The target was a DUF1059 domain-containing protein from Psychromonas.

Target sequence: MKTMTCRQLGGACEQSFQGETLEEIIEQNKLHIVEMMMQQDEQHIEAARKVKVLMEDSEAKRAWFANKQQLFDELPED

Starting binder: QSMGEAMEQGLKNLIRMLKEVPEKRMARIFIRKLRRVLRPMRRAVRRGDERAVRRIVRRQRRLVRNVVKFLARNM

Computed backbone of the complex, before any changes:
């Protein structure tokens, strides 16, 4: 079990998520981002827009996931 | 901003996000369901009917949760 924040995943705040894998943490963050967008949180809307643009480039997408996987791997266990 | 006004705007925001999803069939179903909620919500907010607002919010919690999950998977 490891902990990552919204900001570490390209978001806009310090909301934290726990998971056994990066994928579990990303899933929780995606739910959080939709909830923030529903509430019109402009910082999360802008952060989500930047990540979306990045994800349209397949090399940038792979680099993003590789970077986040490395961050997750380097974190201590909770 | 009242709880009703915030919820009304939240429903509008969910509809806007659903219009952007590639998966159109389920998105259209959710938009129709949300519009059926939005109309009475707007009416309750306009009248200042806080009991009606709370009733709608409570009754539609599952729908809102399912829409949020769908958006998270499909955006």
């Amino acid at each position: 079990m490891k902990t990552m924040t919204c900001r570490q995943l390209g978001g806009a705040c310090e909301q934290s998520f726990q998971g056994e894998t990066l994928e579990e943490i990303i899933e929780q963050n995606k739910l959080h981002i939709v909830e923030m967008m529903m509430q019109q949180d402009e910082q999360h809307i802008e952060a989500a827009r930047k990540v979306k643009v990045l994800m349209e480039d397949s090399e940038a997408k792979r680099a993003w996931f590789a970077n986040k996987q490395q961050l997750f791997d380097e974190l201590p266990e909770d | 901003q009242s709880m009703g006004e915030a919820m009304e705007q939240g429903l509008k925001n969910l509809i806007r996000m659903l219009k952007e999803v590639p998966e159109k069939r389920m998105a259209r179903i959710f938009i129709r369901k949300l519009r059926r909620v939005l109309r009475p919500m707007r009416r309750a907010v306009r009248r200042g009917d806080e009991r009606a607002v709370r009733r709608i919010v409570r009754r539609q919690r599952r729908l809102v949760r399912n829409v949020v999950k769908f958006l998270a998977r499909n955006m």

All structures and binding outcomes here were predicted by computation, and none was measured experimentally.

## Mutant 1: A72E

A72E was predicted to be unfavorable for binding the target. In binder helix 3, A72 had rested against target K30 and L31, with a backbone hydrogen bond to K30. The mutant adopted another pose, with E72 near target E35, where like charges probably repelled. The starting design remained the template.

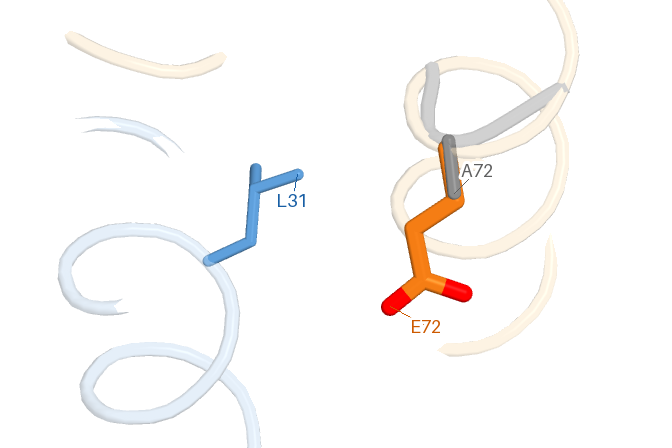
A72E near target L31, with the old binder laid onto the new pose (old side chain gray, new one orange, target residues blue). Here and below, any dashes link polar atoms that lie close in one sampled model; some don't hold up in repeat predictions, and the text doesn't count them.

## Mutant 2: G10F

With G10F, predicted association with the target deteriorated sharply. G10 in binder helix 1 had only grazed target M38, and the mutant could not be placed reliably. There was probably no room for a ring so close to the target.

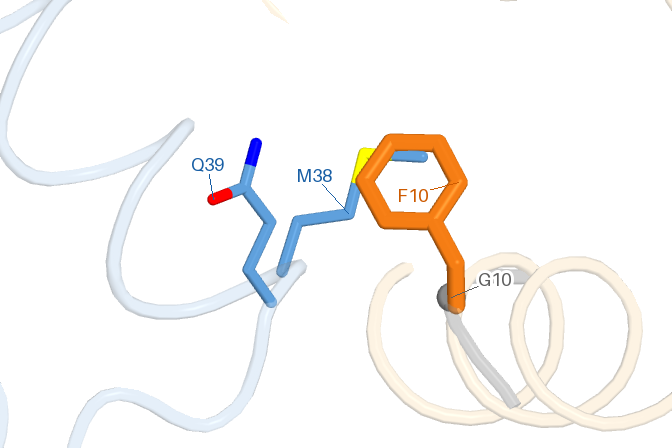
G10F laid onto the template's pose, with target M38 and Q39.

## Mutant 3: Q9Y

With Q9Y in place, the binder underperformed the template in the prediction. Both side chains at this helix 1 position lay against Q40 in a target loop, but the pose shifted. The ring gained no new partner and may have nudged the binder out of place.

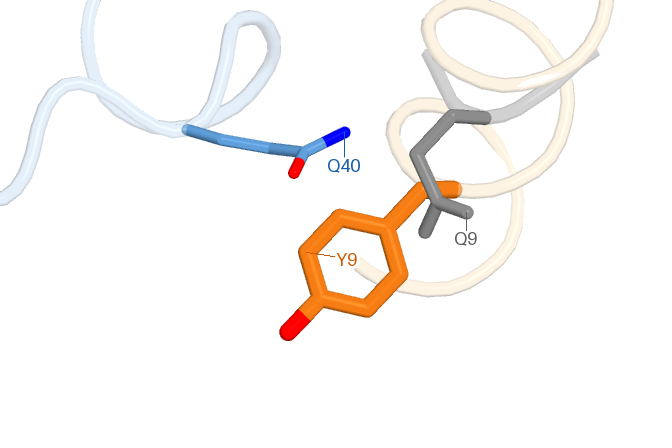
Q9Y beside target Q40.

## Mutant 4: V64L

Under V64L, the modelled interaction was strongly disfavored. V64 in binder helix 3 had leaned on target M38, and leucine left no dependable pose. Both are hydrophobic, so length or branching probably made the difference.

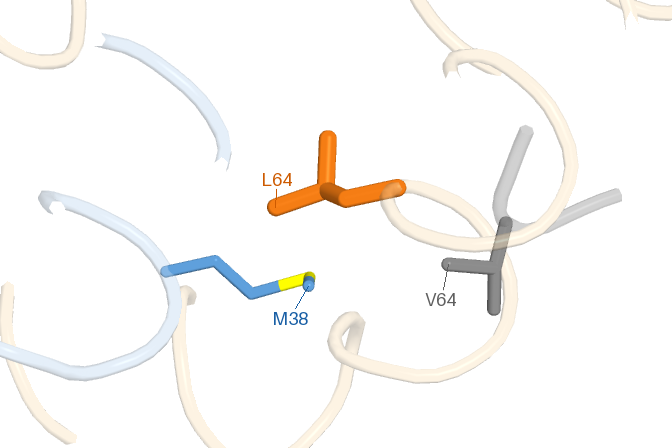
V64L beside target M38.

## Mutant 5: K69F/A72W

As far as predicted binding went, K69F/A72W was highly detrimental. In binder helix 3, K69 had touched target L31, and A72 had touched K30 and L31. No credible complex emerged with the two aromatics. Crowding was plausible, but the mutations' effects could not be separated.

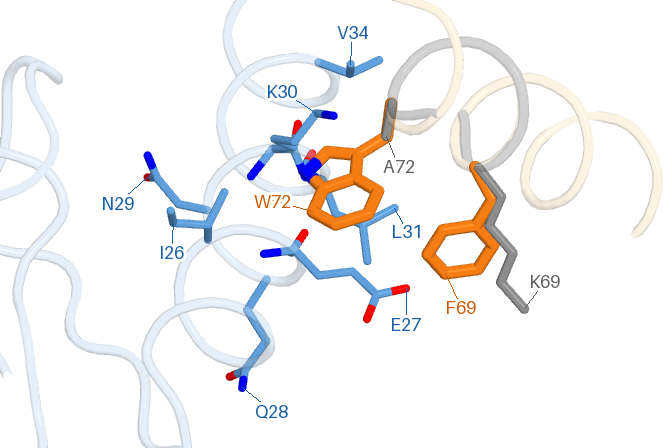
K69F/A72W laid onto the template's pose, with target I26 through L31 and V34.

## Mutant 6: N13G

The computed outcome of N13G for target engagement was a large loss. N13 in binder helix 1 had contacted target M38 and Q40 and hydrogen-bonded to the M38 backbone. Glycine removed that side chain and may also have loosened the helix, and the pose became uncertain.

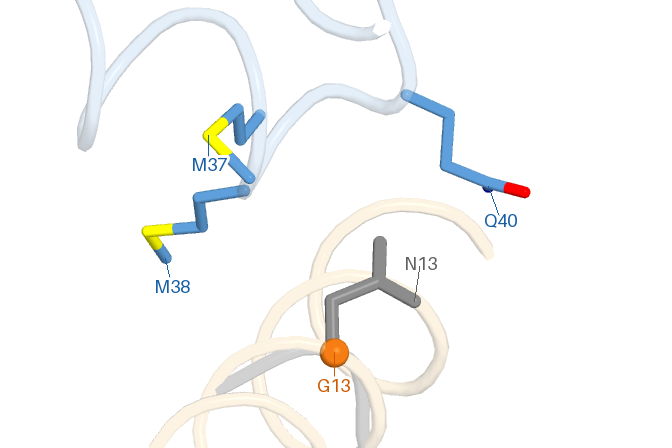
N13G laid onto the template's pose, with target M37, M38 and Q40.

## Mutant 7: G10A/L14Y

G10A/L14Y was very unfavorable for predicted binding. Both helix 1 residues had met target M38, G10 only faintly, and the mutant had no reliable placement. Either enlargement could have crowded the methionine.

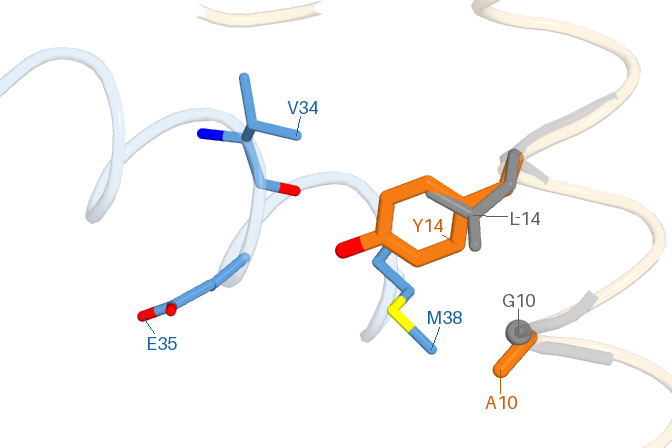
G10A/L14Y laid onto the template's pose, with target V34, E35 and M38.

## Mutant 8: Q9S/L14Y

With Q9S/L14Y, modelled association deteriorated severely. Binder Q9 had contacted target Q40, and L14 had contacted M38, but no convincing pose remained. Its presence in both this mutant and the previous one cast suspicion on the bulkier, more polar Y14, though it was never tested alone.

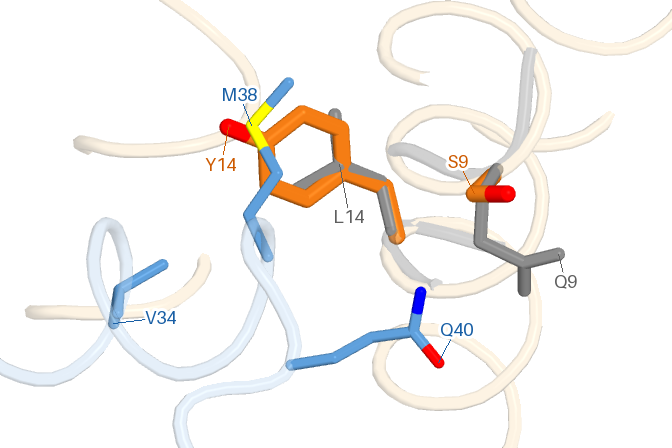
Q9S/L14Y laid onto the template's pose, with target V34, M38 and Q40.

## Mutant 9: M17Y

With M17Y in place, the binder was predicted to outperform the template. M17 in binder helix 1 had lain across target M37 and M38. Tyrosine gave up M38 but kept M37 and hydrogen-bonded to its backbone, which probably anchored the helix more precisely. This mutant became the template.

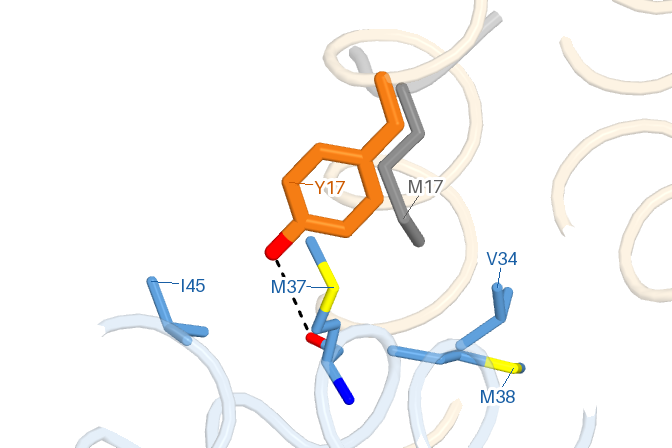
M17Y among target V34, M37, M38 and I45.

## Mutant 10: A72R

Under A72R, the computed interaction was heavily disfavored. Binder R72 still touched target L31 and formed a salt bridge with E35, but the pose changed and alanine's contacts with K30 were gone. With both charges faring poorly here, size seemed the likelier problem.

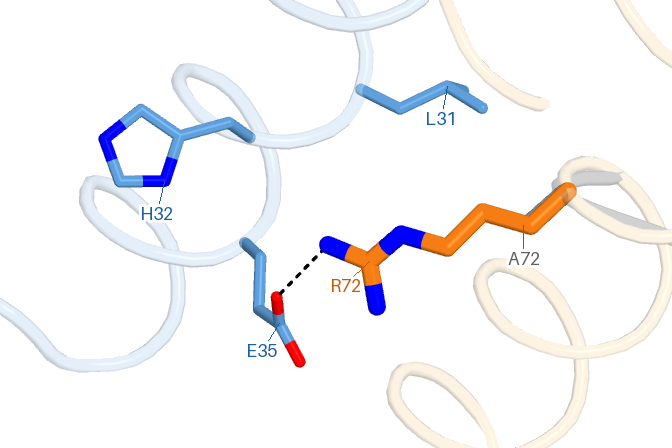
A72R with target L31, H32 and E35, the old binder laid onto the new pose.

## Mutant 11: R65N/A72Q

For predicted binding, R65N/A72Q was strongly detrimental. The binder took another pose, in which position 65 of helix 3 traded a salt bridge with target E35 for a hydrogen bond to K30. Position 72 left target K30 and L31 for M37. The lost charge pair, the added bulk or both may have been responsible.

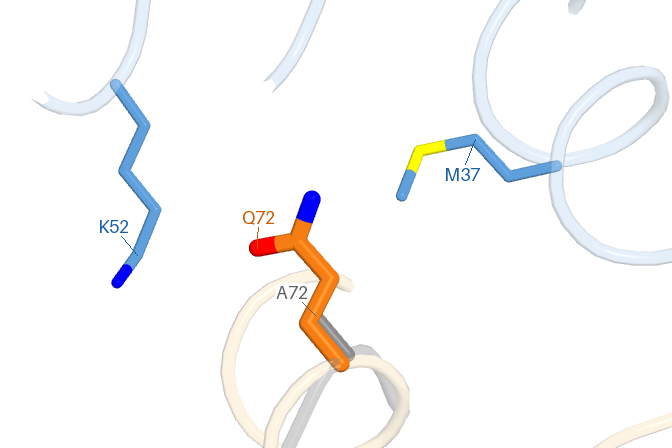
A72Q with target M37 and K52, the old binder laid onto the new pose.

## Mutant 12: G10V/K69M

The modelled outcome of G10V/K69M was a large loss of engagement. Binder G10 had skimmed target M38 and K69 had rested on L31, whereas the mutant could not be positioned with confidence. This pair alone did not show which mutation mattered.

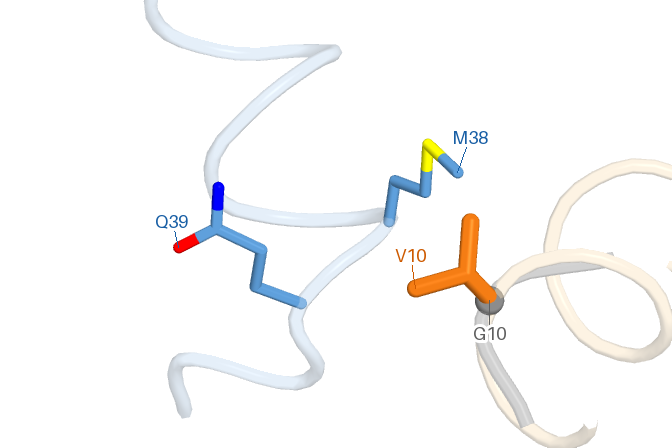
G10V laid onto the template's pose, with target M38 and Q39.

## Mutant 13: G10V

G10V alone was predicted to be very unfavorable. Valine made fuller contact with target M38, but binder M7 lost M38 and binder K69 lost L31. As with phenylalanine, added bulk at position 10 probably wedged the surfaces apart. A large loss therefore did not require K69M.

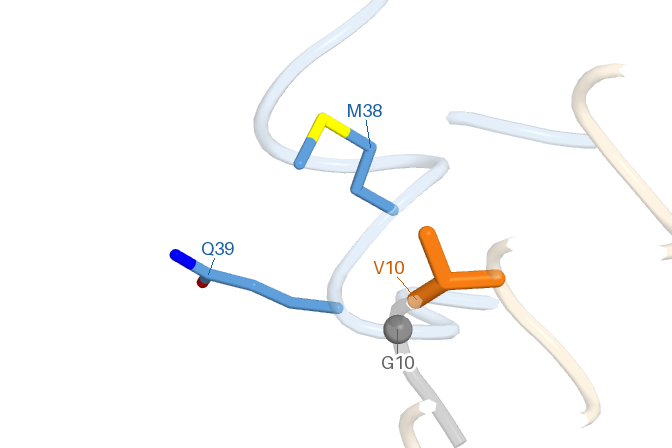
G10V beside target M38 and Q39.

## Mutant 14: L11M/V68I

With L11M/V68I, predicted association improved. In binder helix 1, L11 had had no stable target contact, while M11 brushed M38. In helix 3, I68 kept valine's contact with target V34 and also reached E35. Its extra carbon may have filled spare room, but neither mutation was isolated. Both were carried into the template.

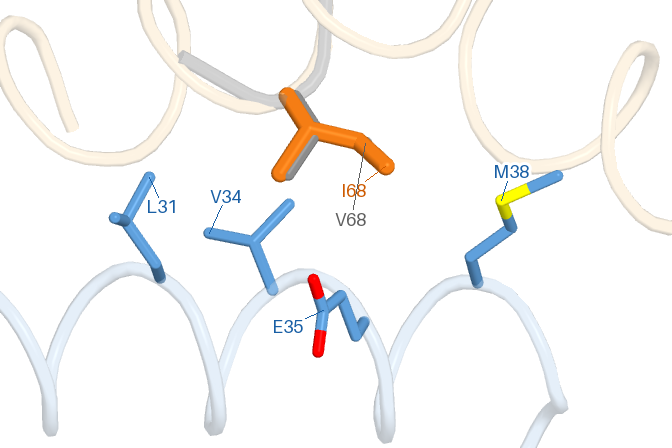
V68I among target L31, V34, E35 and M38.

## Mutant 15: M7K

With M7K in place, the binder roughly matched the template in the prediction. M7 in binder helix 1 had touched target M38, while lysine made no lasting contact, suggesting that this interaction was dispensable. The mutation was not kept.

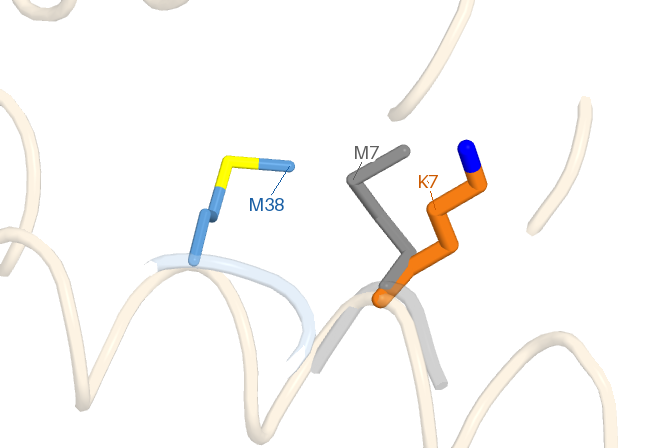
M7K near target M38.

## Mutant 16: N74Q

Under N74Q, the computed interaction was favored. Neither side chain, at the end of binder helix 3, contacted the target consistently, so direct contacts did not explain the gain. Nearby, binder M75 picked up target K30 and I33, while A72 lost its backbone hydrogen bond to K30. The binder's tail may have settled differently. This mutant became the template.

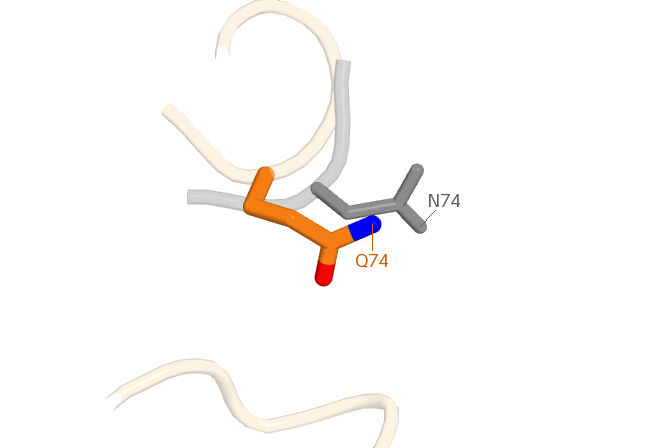
N74Q, with no target residue close enough to be drawn.

## Mutant 17: Y17R

As far as modelled binding went, Y17R was highly detrimental. Binder Y17 had lain against target M37 and bonded to its backbone, and arginine gave no trustworthy pose. A charged group probably suited this nonpolar patch less than tyrosine or methionine did.

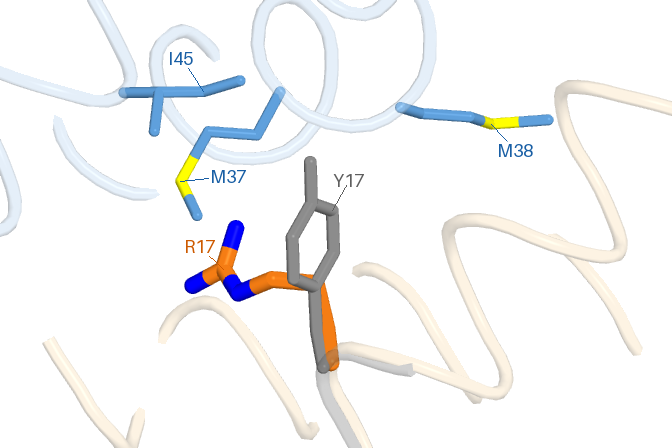
Y17R laid onto the template's pose, with target M37, M38 and I45.

## Mutant 18: M7K/Y17M

The predicted outcome of M7K/Y17M was essentially no change. Binder position 7 lost a by now marginal contact with target M38. M17 lacked tyrosine's hydrogen bond but touched both M37 and M38, and target M38 gained binder I68 while losing V64. This rearrangement may have offset the missing bond. The template was retained.

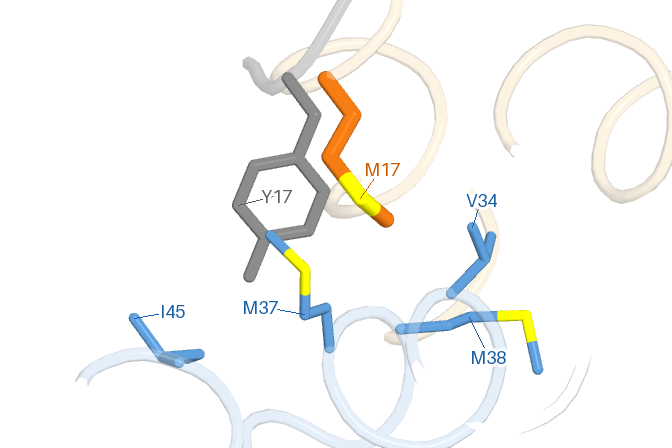
Y17M among target V34, M37, M38 and I45.

## Final design

The best design was mutant 16, which carried L11M/M17Y/V68I/N74Q. It was predicted to bind far better than the starting design, with a confidently modelled interface.

Final binder: QSMGEAMEQGMKNLIRYLKEVPEKRMARIFIRKLRRVLRPMRRAVRRGDERAVRRIVRRQRRLVRNVIKFLARQM

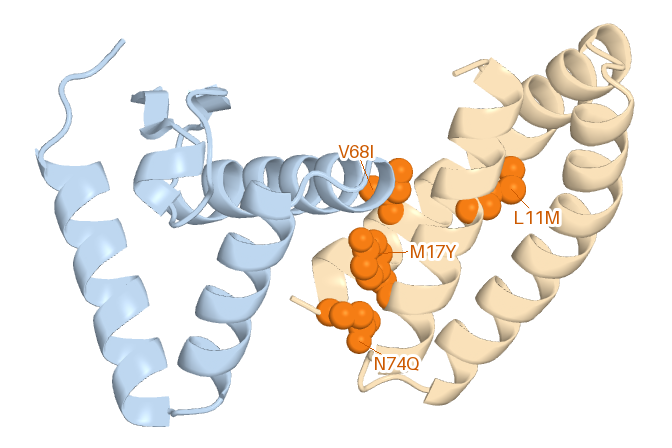
The final complex, with the target pale blue, the binder pale orange and side chains that differ from the start as orange spheres.

## What the predictions favored

The predictions favored a closely fitted, largely hydrophobic face on binder helices 1 and 3. Binder L14 and V64 held target M38, and N13 supplied an amide beside it with a hydrogen bond to its backbone. Target M37 was best served by a sizeable uncharged residue at position 17: tyrosine helped when introduced, though methionine did about as well later alongside M7K.

Along helix 3, the aliphatic I68 and L71 covered target V34, R65 paired with E35, and K69 lay against L31. A small A72 fitted against target K30 and L31, and M75 reached K30 and I33. Position 7 tolerated lysine, and glutamine at 74 helped without a steady contact of its own.

The predictions argued against enlarging binder G10 or A72, even when that offered a new contact or salt bridge. They also disfavored tyrosine at 9, glycine at 13, arginine at 17 and leucine at 64. L14Y, R65N and replacements of K69 appeared only in double mutants that fared poorly, so their individual costs remained uncertain.